Side-chain replacements in an antibody against a STAS domain protein

The target was a STAS domain-containing protein from Candidatus Liptonbacteria.

Target sequence: MEQTTTSELVIQKDEIDGVEVFSAFGDLIISTAKGLLGKAEESILEEKSKIVFNLTLIDFMDKFGIGIVVKTCQEIKKENGKFAIILNPVLSELFKKCRLDDYVKIFVCGEGDDLAEKEKEAVNWVRS

Starting antibody Fv, with heavy (HC) and light (LC) chains each numbered sequentially: VH: QVQLVQSGAEVKKPGASVKVSCKASGYTLILRQLHWVRQAPGQGLEYMGWILQIAGSTNYAQKFQGRVTMTRDTSISTVYMEVRRLRSDDTAVYYCATLTMYGSVWGQGTLVTVSS VL: DIVMTQSPSSLSASVGDRVTITCRASQNIFEWLHWYQHEPGKAPKLLIYAASTLQGGVTSRFSGSGSGTDFTLTISTLQPEDFATYYCLQRGSSIKTFGGGTKVDIK

Predicted starting complex, target first:
């Protein structure tokens, strides 16, 4: 398990059915956001361009965090890859307010949902 | 349900140390940053620092650098906050908490009294 | 660490009054300023996040505004349950900082 040592964000990488799944914990803000993009760029350089971000346990996200998710989506699309994110309901509403729900594929994991099942859904989607 | 349960009140002499525990119930709390905040009698909330339990990483407010250490024992879902070289002005109620855009979960508080 | 200057430190008001509380940050924190209500004997309660977004379940009498370094919490029509201490919290940096608090007392 690889972890970033930034003071405000931990990123864990898993591989599920050939898909790179990045789980982020803490704050996705101006000082941490590029680290998350950097992880996706490393996967692209290894020719792994089917990527999922699990952001359900992010404590805070600012506009730079949103921007980095959009940038990651753009970089993956350039490589003819597929990208999806898993959000909690509060973050999902934030992305909808920014009109990003048609641009970035979003899976919502609500209070009664099984996160492992949502990860499988996202993985299956990016694989197809 | 999600709870943070803290250790009981302590009375200490100046120069001693105190170690307060904070036990999380609920799977997602062990994955979030836990923050420590104190409130001295008649005063406001004072931020002390955080620990991210999954990585063991910490950061401390400048006032507490060198006197405070936060650690964890993931096997029992417990975080510890230790204050060394106690002074009378360290008398306060100490809280562990999550502080997220979704709301906050606070421990019940631990009164630490420092007196000669 | 970012210094938060909150004012006033206390105020007296009557039910029905409009109350305004301010926080000033020592550096730009964008919109990452949150407001908490703290009643003695209870846990602090998040009222407003990201300067102006009302937390779910919080009455619309509370509103927040500002960005950058200057922020305001407004209670439009003070009610008996609003007598409490209010804190701003900046989350624009790794180390969070509370303002000094504003105690709202009954006049």

All structures and outcomes here came from prediction rather than measurement.

With HC Ala55 to Ile and LC Arg91 to Gln, the binder was predicted to grip the target about as well as the starting baseline. HC Ile55 still touched target Val10. LC Gln91 traded a salt bridge to target Asp27 for a hydrogen bond and reached Phe60, suggesting that a neutral polar partner could serve Asp27.

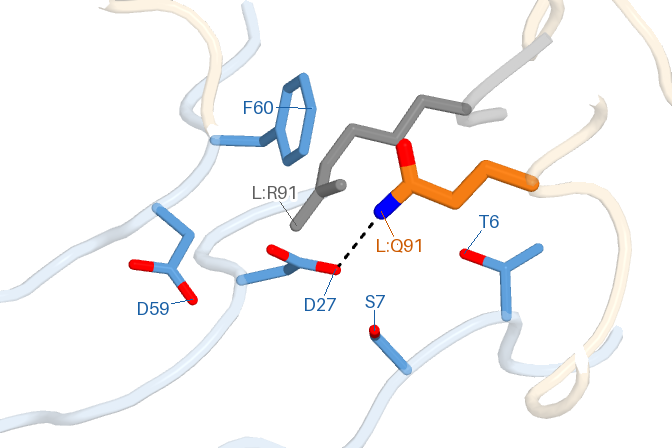
LC Arg91 to Gln near target Asp27, Asp59 and Phe60, with the old side chain gray, the new one orange and target residues blue. Dashes in these pictures mark polar contacts in a single prediction; the discussion ignores those that don't recur across predictions.

In silico, LC Tyr49 to His left affinity essentially unchanged. This framework tyrosine had only grazed target Val90, and histidine made no lasting contact, so there was probably little to lose.

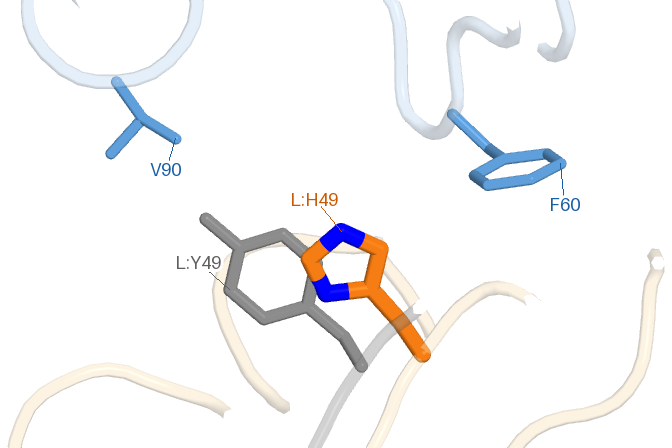
LC Tyr49 to His near target Phe60 and Val90.

The HC Ile54 to Gln variant was expected to bind about as strongly as the baseline. In CDR-H2, isoleucine had rested against target Val10, Gln12 and Phe25. Glutamine gave up Val10 but hydrogen-bonded to Gln12, perhaps an even exchange.

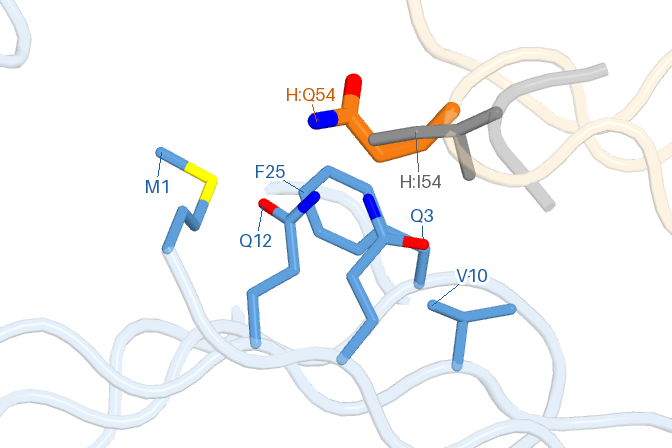
HC Ile54 to Gln near target Val10, Gln12 and Phe25.

For the variant combining HC Leu31 to Gly and LC Arg91 to Tyr, computed affinity declined. Glycine barely reached target Phe25 and Leu57, which leucine had covered, and tyrosine met Phe60 but lost the Asp27 salt bridge. The pose shifted, and HC Tyr102 let go of target Ile58. Either replacement could have been responsible.

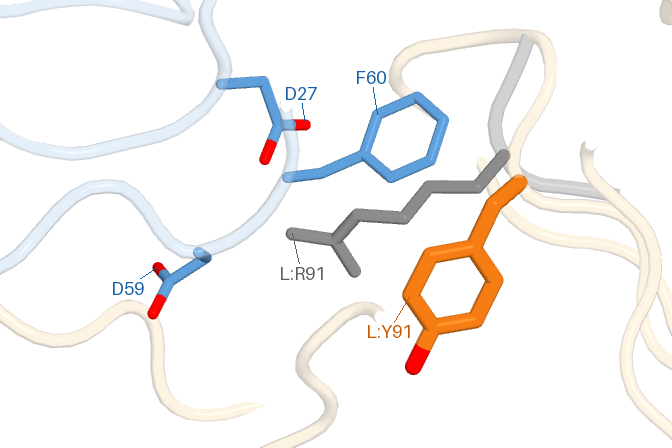
LC Arg91 to Tyr near target Asp27, Asp59 and Phe60.

With HC Thr100 to Tyr, the modelled grip was far worse. Threonine in CDR-H3 had sat against target Asp59, whereas the variant could not be placed reliably. The ring was probably too large for that space.

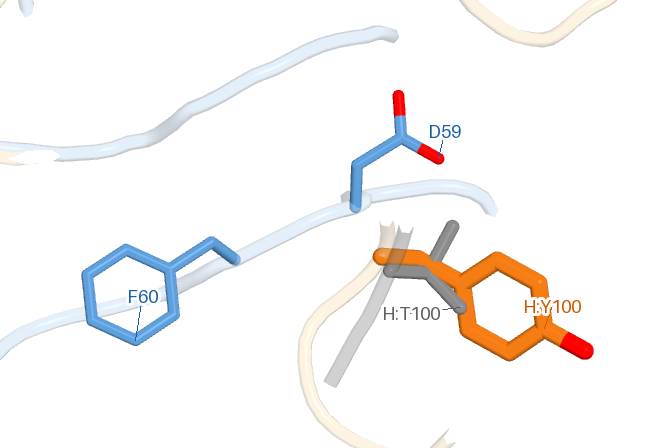
HC Thr100 to Tyr near target Asp59 and Phe60.

In silico, HC Thr100 to Val lowered affinity. Valine still touched target Asp59, but HC Met101 lost target Leu91 and HC Tyr102 lost Ile58, including its backbone hydrogen bond. Since valine is about the size of threonine, the hydroxyl may have helped position the loop.

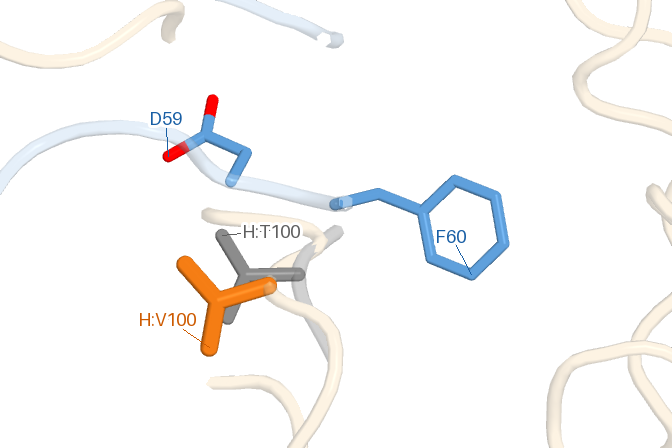
HC Thr100 to Val near target Asp59 and Phe60.

The HC Tyr102 to Met variant was predicted to bind about as strongly. Methionine kept contact with target Asn88 and Val90, but lost Asp59, Leu91 and the hydrogen bonds to Asn88 and the Ile58 backbone. A new hydrogen bond from HC Ser57 to the target Ser7 backbone may have compensated, though the contacts did not fully explain the tolerance.

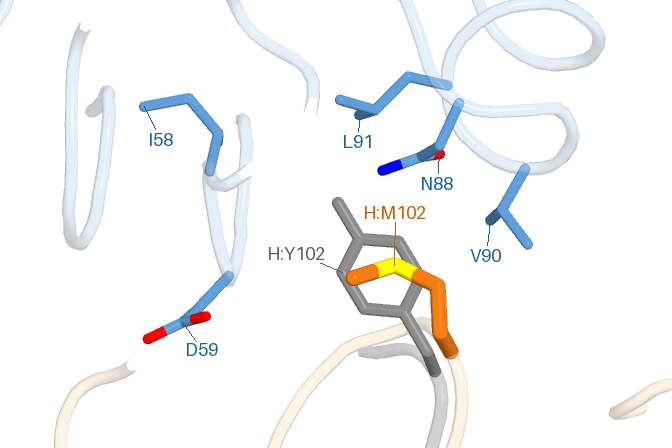
HC Tyr102 to Met near target Ile58, Asn88, Val90 and Leu91.

For the LC Phe30 to Asp variant, computed affinity held steady. A salt bridge with target Lys63 replaced the CDR-L1 ring's packing against Ile30, apparently to similar effect.

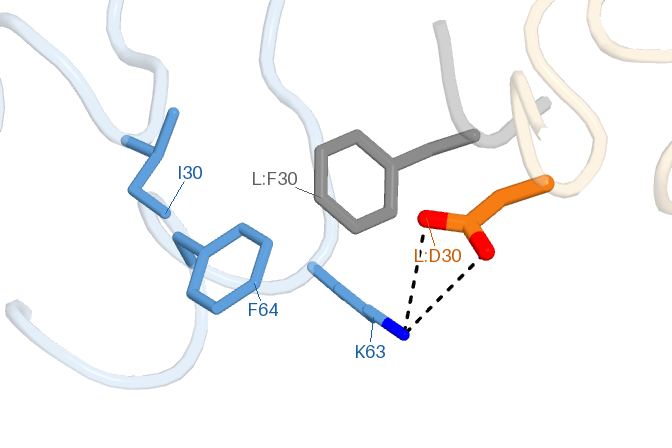
LC Phe30 to Asp near target Ile30, Lys63 and Phe64.

With HC Leu52 to Phe and HC Ala55 to Val, the binder was predicted to grip far better, and this design became the baseline. Leucine had packed only against target Val10, while phenylalanine also covered Glu8, Phe25 and Gly26. HC Val55 stayed on target Val10. The broad ring plausibly suited this strand surface and its adjoining loops, but neither replacement was tested alone.

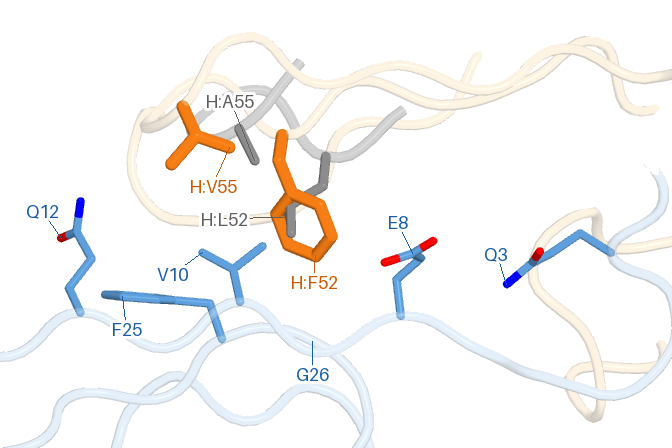
HC Leu52 to Phe and HC Ala55 to Val near target Glu8, Val10, Phe25 and Gly26.

In silico, HC Phe52 to Ile with LC His34 to Tyr lowered affinity sharply, leaving no dependable pose. Isoleucine removed the ring spanning target Val10 and Phe25, while tyrosine added bulk where histidine had met target Phe60. Their effects could not be separated.

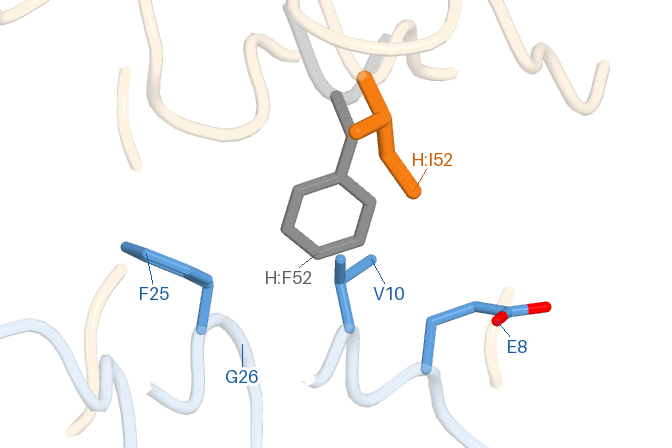
HC Phe52 to Ile, laid onto the earlier design's pose, near target Glu8, Val10, Phe25 and Gly26.

The HC Leu31 to Lys variant was expected to bind more strongly and became the baseline. Like leucine, lysine in CDR-H1 lay against target Phe25 and Leu57, presumably using its hydrocarbon stem. LC Trp32 gained contact with target Lys63, and HC Met101 lost packing against Asp59. No new salt bridge appeared, and the reason for the gain remained unclear.

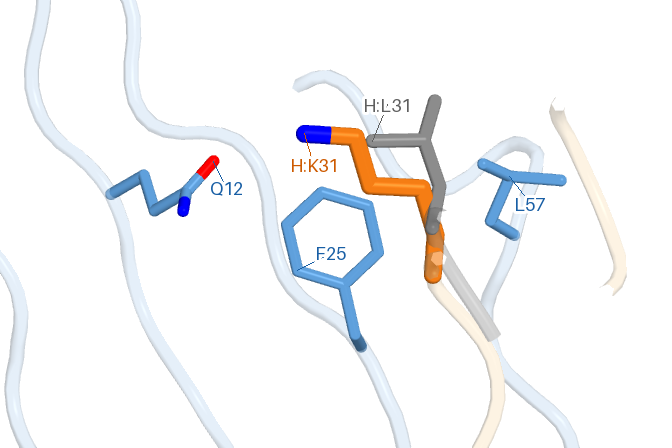
HC Leu31 to Lys near target Gln12, Phe25 and Leu57.

For the variant with HC Ser57 to Glu and HC Thr100 to Phe, predicted affinity fell steeply. Serine had only brushed target Thr5 and Ser7, threonine had met Asp59, and the variant had no reliable pose. The earlier tyrosine result made the ring at HC position 100 the likelier cause, though glutamate could have contributed.

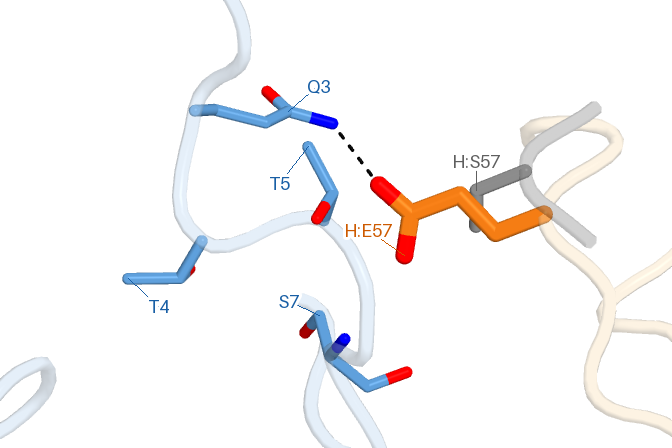
HC Ser57 to Glu near target Gln3, Thr4, Thr5 and Ser7.

With LC His34 to Asp, the modelled grip stayed about the same. Aspartate lost histidine's contact with target Phe60, but LC Ala50 picked up that ring and HC Tyr27 reached target Leu57 and Leu115, possibly offsetting the loss.

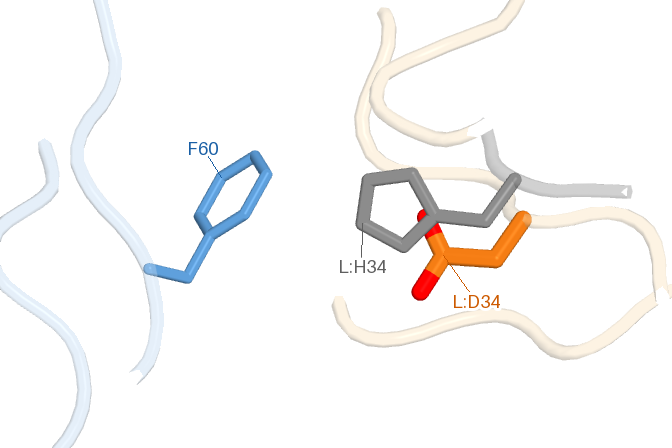
LC His34 to Asp near target Phe60.

In silico, HC Lys31 to Asp with HC Ile54 to Arg greatly lowered affinity. Aspartate still touched target Phe25 and Leu57, but arginine abandoned Val10 and Phe25 and only skimmed Gln12. HC Arg32 also lost its hydrogen bond to the target Leu57 backbone. A short acid and a bulky base may have suited this nonpolar patch poorly, though neither was tried separately.

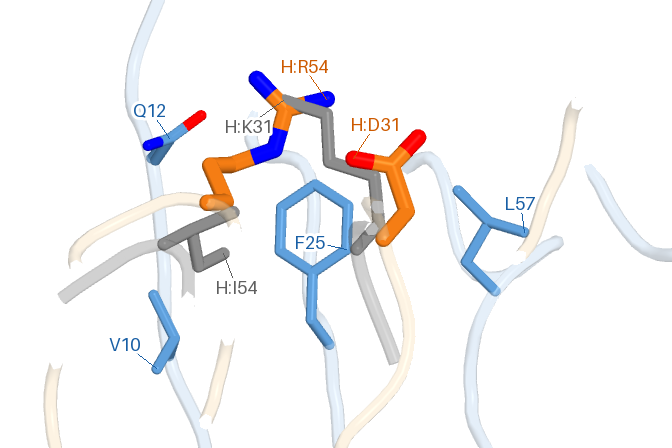
HC Lys31 to Asp and HC Ile54 to Arg near target Val10, Gln12, Phe25 and Leu57.

The LC Trp32 to His variant was predicted to bind more strongly and became the baseline. Histidine kept tryptophan's contact with target Phe60 and its hydrogen bond to Asp62, while exchanging Lys63 for Ile29. LC Phe30 settled against target Ile30 and LC Ala50 against Phe60, although HC Ile54 lost Val10. The smaller ring may have let the light chain sit closer.

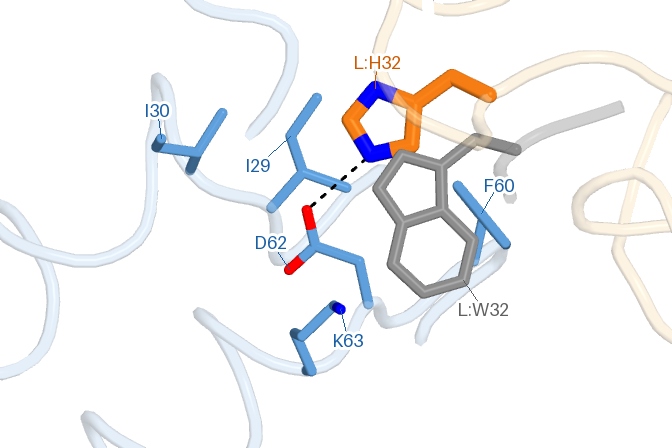
LC Trp32 to His near target Ile29, Ile30, Phe60, Asp62 and Lys63.

For the variant with HC Arg32 to Lys and LC Glu31 to Ser, computed affinity declined sharply. Lysine kept the salt bridge to target Asp59 but lost both the packing against Leu57 and the hydrogen bond to its backbone. Serine dropped only a faint contact with target Lys63. This pointed to arginine's branched, hydrogen-bonding head as the greater loss, without isolating it.

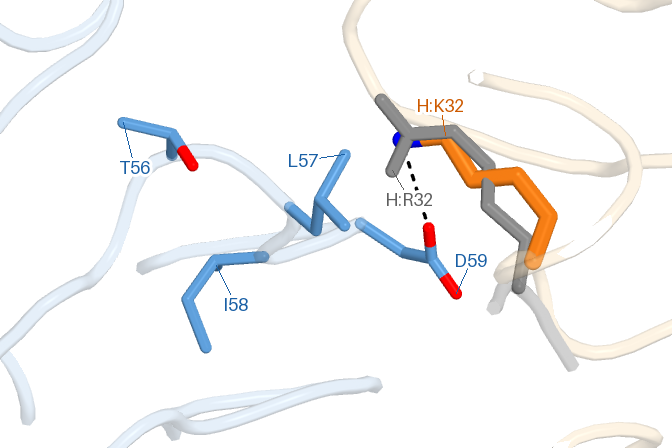
HC Arg32 to Lys near target Thr56, Leu57, Ile58 and Asp59.

The best design carried forward HC Leu31 to Lys, HC Leu52 to Phe, HC Ala55 to Val and LC Trp32 to His. Its modelled interface was confident, and it was predicted to bind far better than the starting antibody.

Final sequence: VH: QVQLVQSGAEVKKPGASVKVSCKASGYTLIKRQLHWVRQAPGQGLEYMGWIFQIVGSTNYAQKFQGRVTMTRDTSISTVYMEVRRLRSDDTAVYYCATLTMYGSVWGQGTLVTVSS VL: DIVMTQSPSSLSASVGDRVTITCRASQNIFEHLHWYQHEPGKAPKLLIYAASTLQGGVTSRFSGSGSGTDFTLTISTLQPEDFATYYCLQRGSSIKTFGGGTKVDIK

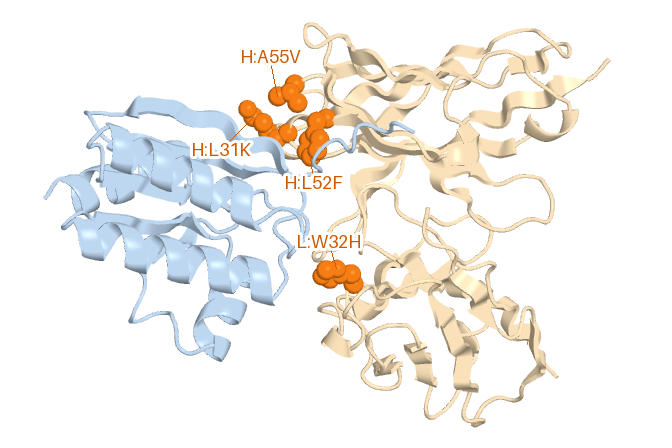
The whole final complex, with the target pale blue, the binder pale orange and side chains that differ from the start as orange spheres.

The predictions favored a binder anchored on the target loop from Leu57 to Asp62. There, HC Arg32 bridged the Leu57 backbone and Asp59, small polar HC Thr100 sat beside Asp59, and HC Met101 bonded to that residue's backbone while covering Phe60. A compact, hydrogen-bonding histidine at LC position 32 suited target Phe60 and Asp62. Around target Val10, Phe25 and Leu57, the preferred combination was an aromatic HC Phe52, a small hydrophobic HC Val55 and a long HC Lys31. Target Asp27 paired with LC Arg91 and LC Lys96, although glutamine appeared acceptable at LC position 91.

Individually, HC Gln54, HC Met102, LC Asp30, LC Asp34 and LC His49 were tolerated without predicted gain. The models argued most directly against a ring or a nonpolar substitute at HC position 100. With less certainty, because the replacements came in pairs, they also disfavored losing HC Arg32 or HC Phe52, glycine or aspartate at HC position 31, arginine at HC position 54, and tyrosine at LC positions 34 or 91.